Nanobody variants against a Sulfolobales AsnC/Lrp ligand binding domain

An arginine on a helix, next to an exposed strand edge, marks this site on the AsnC/Lrp transcription regulator ligand binding domain-containing protein from Sulfolobales. All structures and outcomes here are computed, and none is measured.

Target: MPVKAYILVVTAVGKETDVANSIKRINGVKEANPVYGEYDVVAEIVTDSLDELNKVISQIRKDPSILRTVTLIVM

Starting nanobody: QVQLVESGGGLAKPGGSLRLSCVATGTLLSKNIIGWYRQAPGKDRELVAEITYDGQTKYADSVKGRFTISRDDAKNAVYLQMSDLKSEDTAVYYCNIELTRKRKNIFILEEYWGQGTRVTVSS

Here is the predicted structure of the unmutated complex.
Amino acid sequence: MPVKAYILVVTAVGKETDVANSIKRINGVKEANPVYGEYDVVAEIVTDSLDELNKVISQIRKDPSILRTVTLIVM
Amino acid sequence: QVQLVESGGGLAKPGGSLRLSCVATGTLLSKNIIGWYRQAPGKDRELVAEITYDGQTKYADSVKGRFTISRDDAKNAVYLQMSDLKSEDTAVYYCNIELTRKRKNIFILEEYWGQGTRVTVSS
């Protein structure tokens, strides 16, 4: 069953575009854009499984410019 | 509102010890998964140690037997006791908390990171 998720990201000041571009390159990420508001980047993720989603999340954890994430997994 | 503040970093000699602290506000550590990550120069941030809400621990192979993660629920703090330090332990160390909740058809995972504390092991 495909898994759909959205991830909201707060970045270090001035890192919004770099983080968005980095996330966009991860397999399974459909879009990633810098945004105005409480969060700095919003991404849409579609993967074949929860295991593949966990790989996306693990890739995101590698970037120290990311201060906070909220991942919304559609069940 | 959730904030994590790391402390205890500094300069150490090979074979030495340091104790890192992470104090949380805005949430209870006892109900969540808490981890220490590190980023060595030129490398990705990697998991070092993690402790679950029920007290189970995991360690990276590179630190197993040398580092110990522990939690003090009364102080809302997590610690990383680092022993037998090596030059490859030089890194910025970050505290991480994972909060989960379910709301109708959506599972929500929130992750918060501290600003990091620098550990340098002289070579």

Numbering runs sequentially along each chain, with no antibody scheme. The arginine is target R61, which meets binder Y37, E98, E111 and W113. The binder's CDR3 and the adjoining W113 pair backbone to backbone with the target from L67 to M75. Framework residues Q39, D44, R45 and Y94 cover target R61 to P64. Each variant is built on the best design so far, the baseline, and compared with it.

Variant 1. I106L+E111S+Y112F alters CDR3, where I106 packs on target L72, E111 forms a salt bridge with target R61, and Y112 hydrogen-bonds to target R68. It comes out far behind in the prediction. L106 shifts to target V74, S111 keeps only its backbone bond to target T69, and F112 rests on R68 without a hydrogen bond. The lost polar contacts are plausible causes, though their shares cannot be separated.

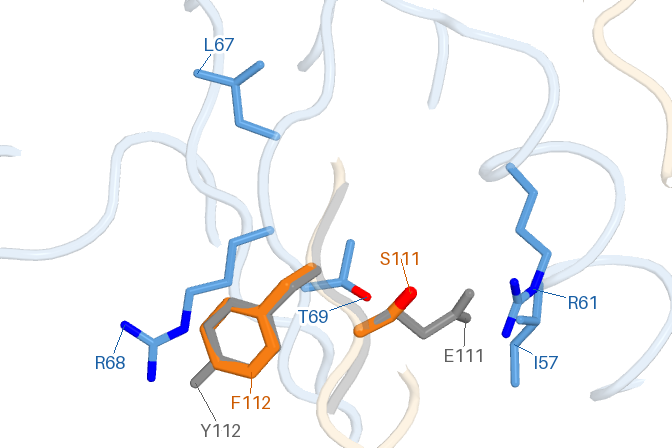
E111S and Y112F near target R61, R68 and T69, with old side chains gray, new ones orange and target residues blue. In every panel, a dashed line is a polar contact in that particular model; the text follows the consensus of the predictions, so the two can differ.

Variant 2. E111R replaces the glutamate that lies against target R61 and pairs with its charge. The variant is expected to be a much weaker binder. The model finds no reliable placement for it, so its contacts are unknown. Losing the salt bridge and facing R61 with a positive charge is a likely explanation.

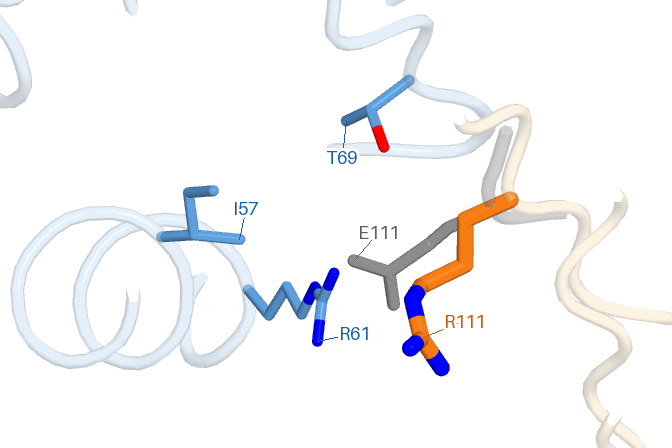
E111R with target I57, R61 and T69.

Variant 3. F107G removes a CDR3 ring that packs on target I73 and M75. It underperforms badly in silico. G107 keeps the backbone bond to I73 but nothing else, while binder N105 loses its bond to M75 and I106 leaves target L72. Lost nonpolar contact and glycine's flexibility probably loosen this end of the paired strand.

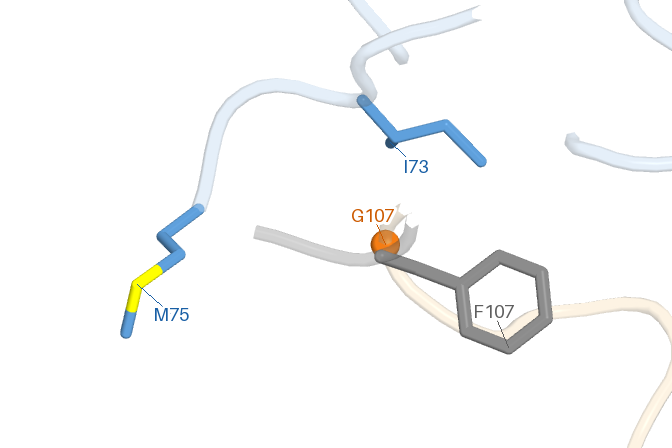
F107G with target I73 and M75.

Variant 4. I106R changes the isoleucine resting on target L72. The result is far inferior by the score. R106 lies against target M75 instead, and the backbone bonds from binder N105 and F107 disappear, along with the packing of F107 on target I73. A long, charged side chain seems to suit this nonpolar patch poorly.

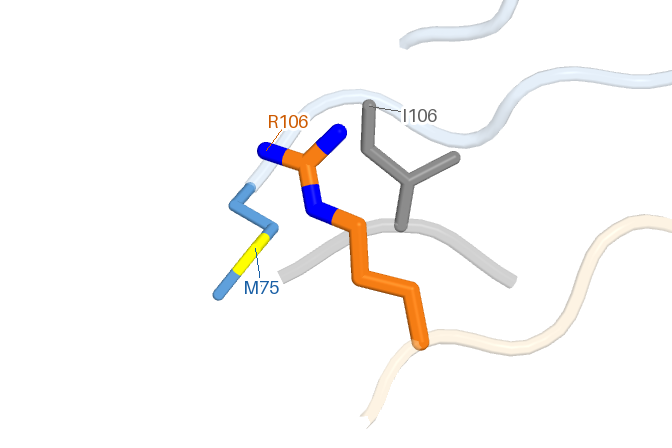
I106R with target M75, the old binder laid onto the new pose.

Variant 5. N105F+L109S+E110W involves N105 and L109, whose backbones bond to target M75 and T71, and E110, which pairs with target R68 and packs on target V70. The prediction is about level, and the baseline stays. Both backbone bonds survive, and W110 still covers V70 without the salt bridge. That bridge appears dispensable, although gains and losses could be cancelling.

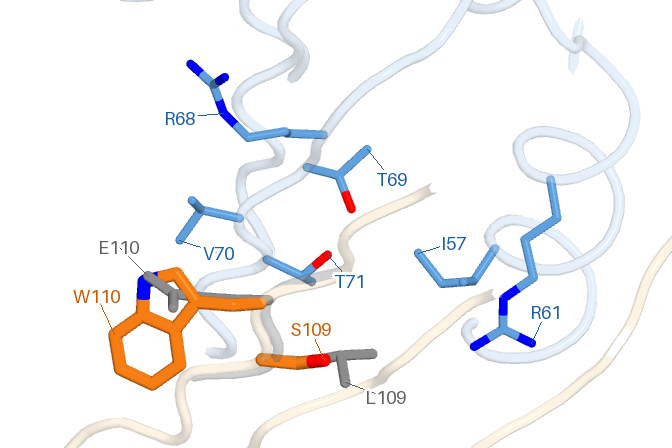
L109S and E110W with target R68, V70 and T71.

Variant 6. In N105D+I108L+Y112D, the original residues respectively bond to the backbone of target M75, pack on target L72 and hydrogen-bond to target R68. The combination is expected to reduce affinity sharply. No trustworthy arrangement of the complex emerges, so contacts cannot show which substitution is responsible.

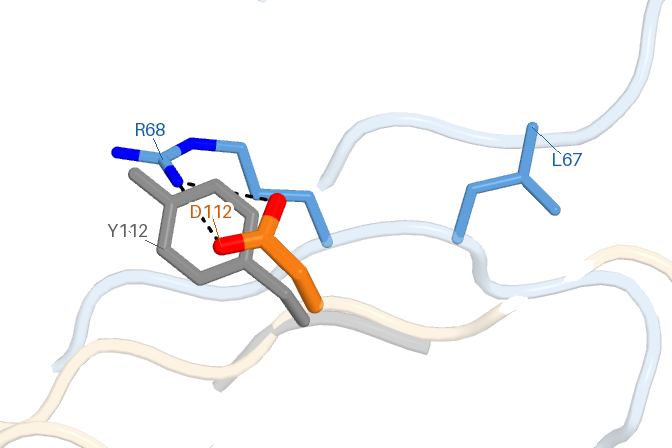
Y112D with target L67 and R68.

Variant 7. I108S swaps out the other CDR3 isoleucine lying on target L72. This variant falls well behind in the prediction. S108 only grazes target V70, T71 and L72, binder N105 loses its bond to target M75, and F107 slips off target I73. Serine is probably too small and polar to hold the loop against this surface.

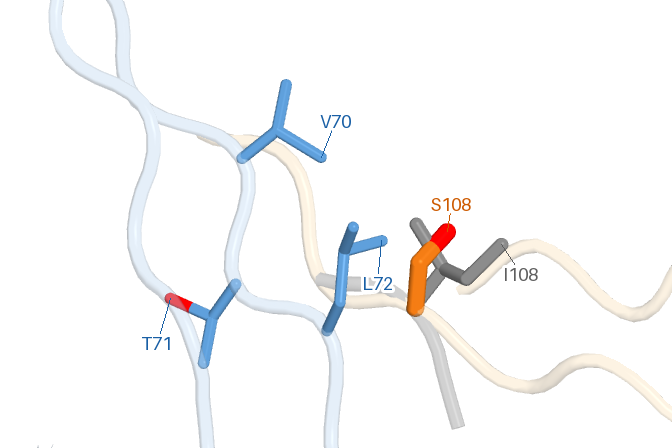
I108S with target V70, T71 and L72.

Variant 8. I106W+F107G+E111D changes the residues that meet target L72, target I73 and M75, and target R61, respectively. A far weaker binder is predicted. W106 moves onto I73, G107 retains just its backbone bond, and the shorter D111 keeps the salt bridge without packing on R61. F107G is already costly alone, so the other substitutions are hard to judge.

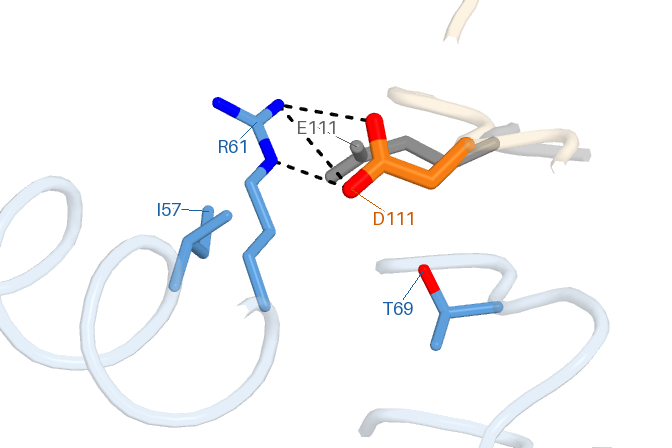
E111D with target I57, R61 and T69.

Variant 9. E111S, now alone, replaces the glutamate paired with target R61. In silico, it underperforms by a wide margin. S111 keeps the backbone bond to target T69, while binder Y37 gains a hydrogen bond to R61 and K102 reaches target M75. These gains apparently cannot replace glutamate's charge and packing, consistent with variants 1 and 2.

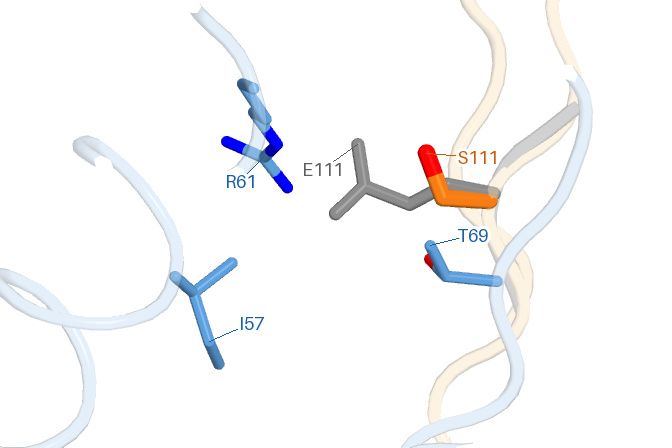
E111S with target I57, R61 and T69.

Variant 10. R101S shortens a CDR3 residue that has no lasting contact with the target. It comes out ahead in the prediction and becomes the baseline. S101 makes no steady contact either, so the contacts do not explain the gain. Trimming positive charge from a loop rich in lysine and arginine may help.

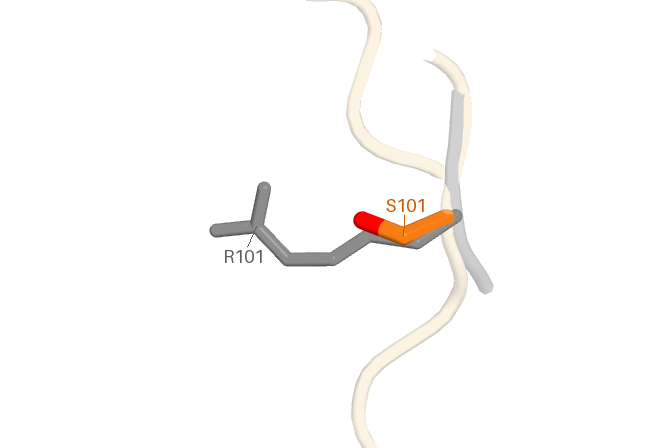
R101S, with no target residue close enough to draw.

Variant 11. Q56T alters a CDR2 glutamine that does not consistently touch the target. The score is essentially unchanged, and the substitution is not kept. T56 is likewise uninvolved, which probably accounts for the neutral result.

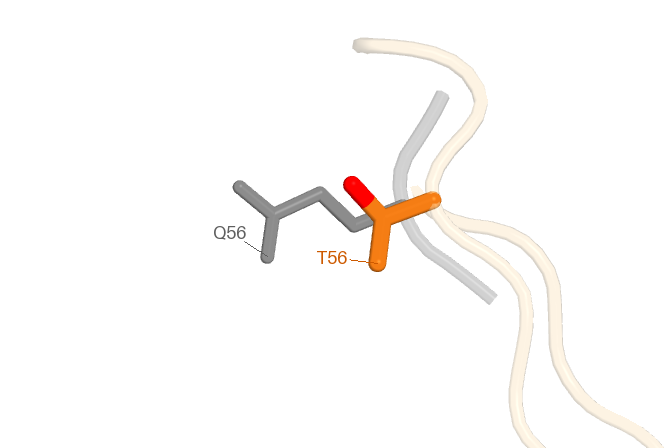
Q56T, with no target residue within drawing range.

Variant 12. E98R+L99I+F107L changes CDR3 at E98, salt-bridged to target R61, at L99, which has no steady contact, and at F107, which covers target I73 and M75. This design is expected to be a stronger binder and is carried forward, together with R101S. L107 preserves the contacts of phenylalanine, I99 still makes none, and I106 gains target V74. R98 packs on R61 despite their like charges. Better nonpolar fit may offset that repulsion, but no single substitution can be credited.

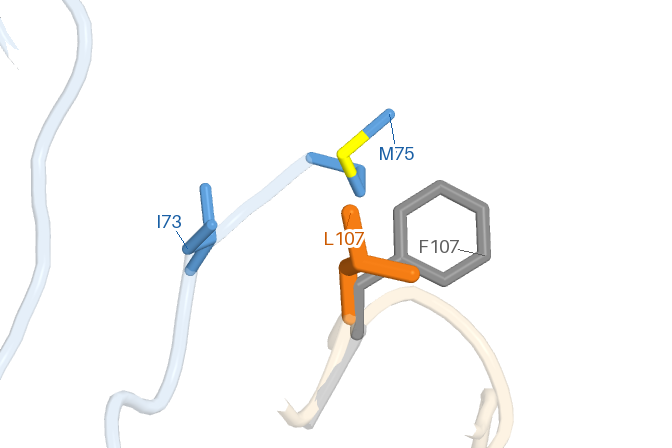
F107L with target I73 and M75.

Variant 13. I108V+L109R+Y112F acts on I108, which lies on target L72, L109, which packs on target I57 in this baseline, and Y112, hydrogen-bonded to target R68. By the score it is much inferior. V108 stays on L72, while R109 trades I57 for target I73 and a hydrogen bond to target N54. F112 loses the R68 hydrogen bond, and binder I106 leaves target V74 as K102 reaches target M75. The missing tyrosine hydroxyl is one suspect, as in variant 1.

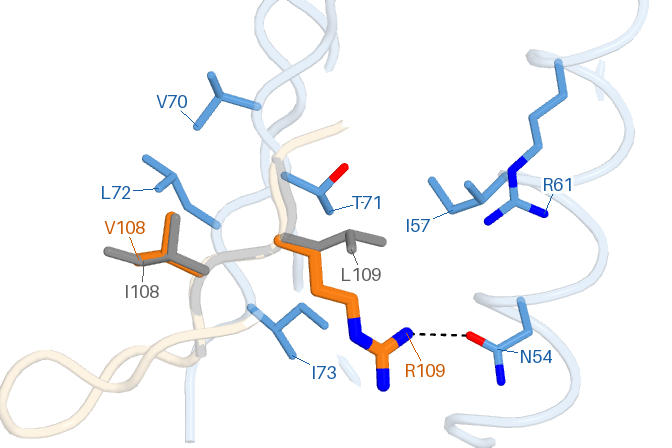
L109R and I108V with target N54, I57, L72 and I73.

Variant 14. L107Y+L109F+Y112D replaces the leucine on target I73 and M75, the leucine on target I57, and the tyrosine on target R68. Predicted affinity drops steeply. F109 packs on I57 and target T71, and D112 forms a salt bridge with R68, but Y107 loses its backbone bond and merely brushes the strand. Binder R98, N105 and I106 also lose contacts. Disrupted pairing around position 107 may outweigh the new bridge.

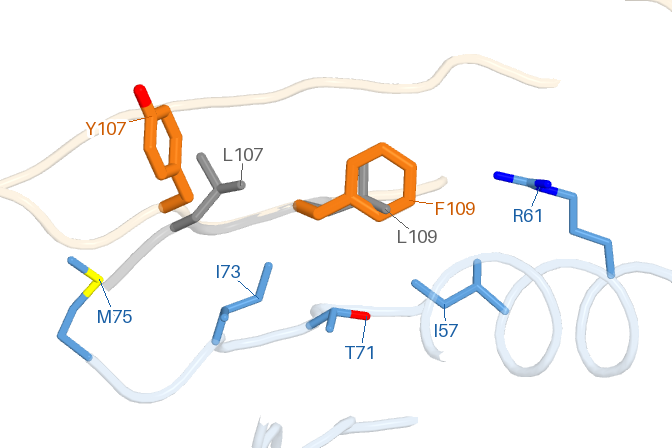
L109F and L107Y with target I57, T71, I73 and M75.

Variant 15. S30K+L109I+E110V changes a CDR1 serine with no steady contact, the leucine on target I57, and the glutamate on target R68 and V70. It performs about like the baseline in silico and is not adopted. K30 remains uninvolved, I109 keeps only its backbone bond to target T71, V110 packs on V70, and binder R98 stops packing on target R61. As in variant 5, the salt bridge from position 110 seems optional.

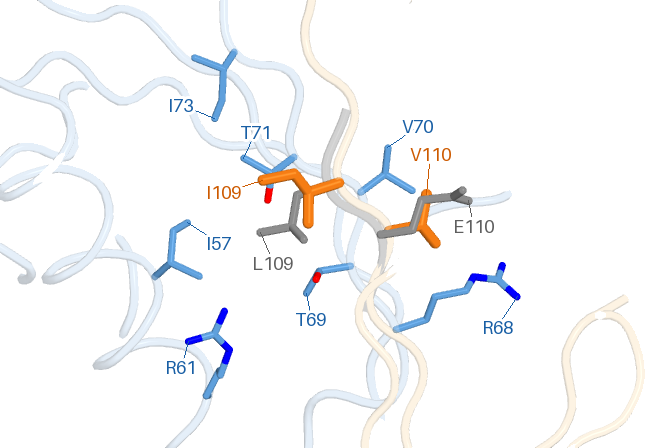
L109I and E110V with target I57, R68, V70 and T71.

Variant 16. L109S, by itself, replaces the leucine that packs on target I57 and bonds through its backbone to target T71. It is expected to reduce affinity greatly. S109 keeps the backbone bond and loses the packing. That loss is an incomplete explanation, since variant 15 tolerates it too, and variant 5 carries S109 at no net cost. The effect probably depends on the neighbouring residues.

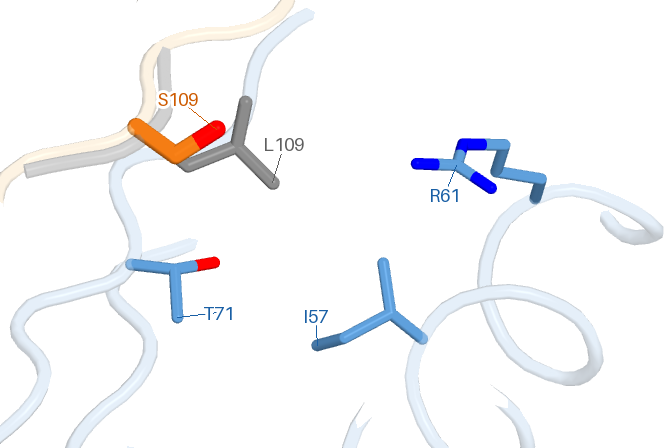
L109S with target I57, R61 and T71.

The best design is variant 12, carrying E98R+L99I+R101S+F107L. It is far superior to the start by the score, and its interface is predicted with confidence.

Final nanobody: QVQLVESGGGLAKPGGSLRLSCVATGTLLSKNIIGWYRQAPGKDRELVAEITYDGQTKYADSVKGRFTISRDDAKNAVYLQMSDLKSEDTAVYYCNIRITSKRKNILILEEYWGQGTRVTVSS

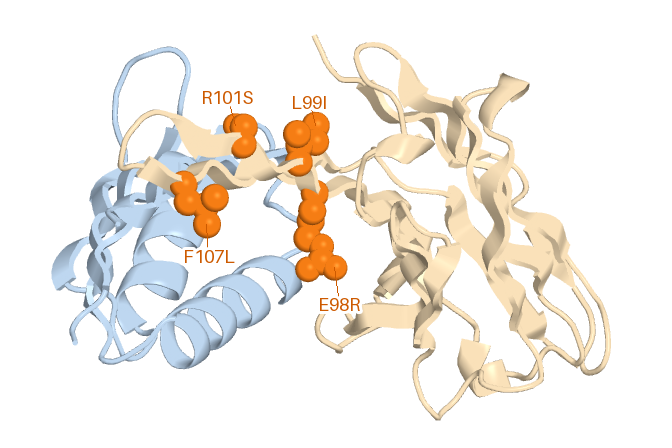
The final complex, with the target pale blue, the binder pale orange and side chains that differ from the start as orange spheres.

The predictions favor a binder that pairs its backbone with target L67, T69, T71, I73 and M75, while framework residues Y37, Q39, D44, R45 and W113 cover the region around target R61 to P64. They favor glutamate at binder position 111 facing R61, whereas the acid at 98 can be replaced, at least in combination. Nonpolar side chains suit the strand: isoleucine at 106 and 108 over target L72, and leucine or phenylalanine at 107 over target I73 and M75. Leucine or isoleucine fits 109, near target I57, and serine is preferred to arginine at 101.

Tyrosine at 112, against target R68, is the cautious choice, since every variant replacing it falls behind, though always with other substitutions. Positions 105 and 110 look more permissive. The predictions argue against arginine at 106 or 111, glycine at 107, serine at 108 or 111 and, in the final background, serine at 109.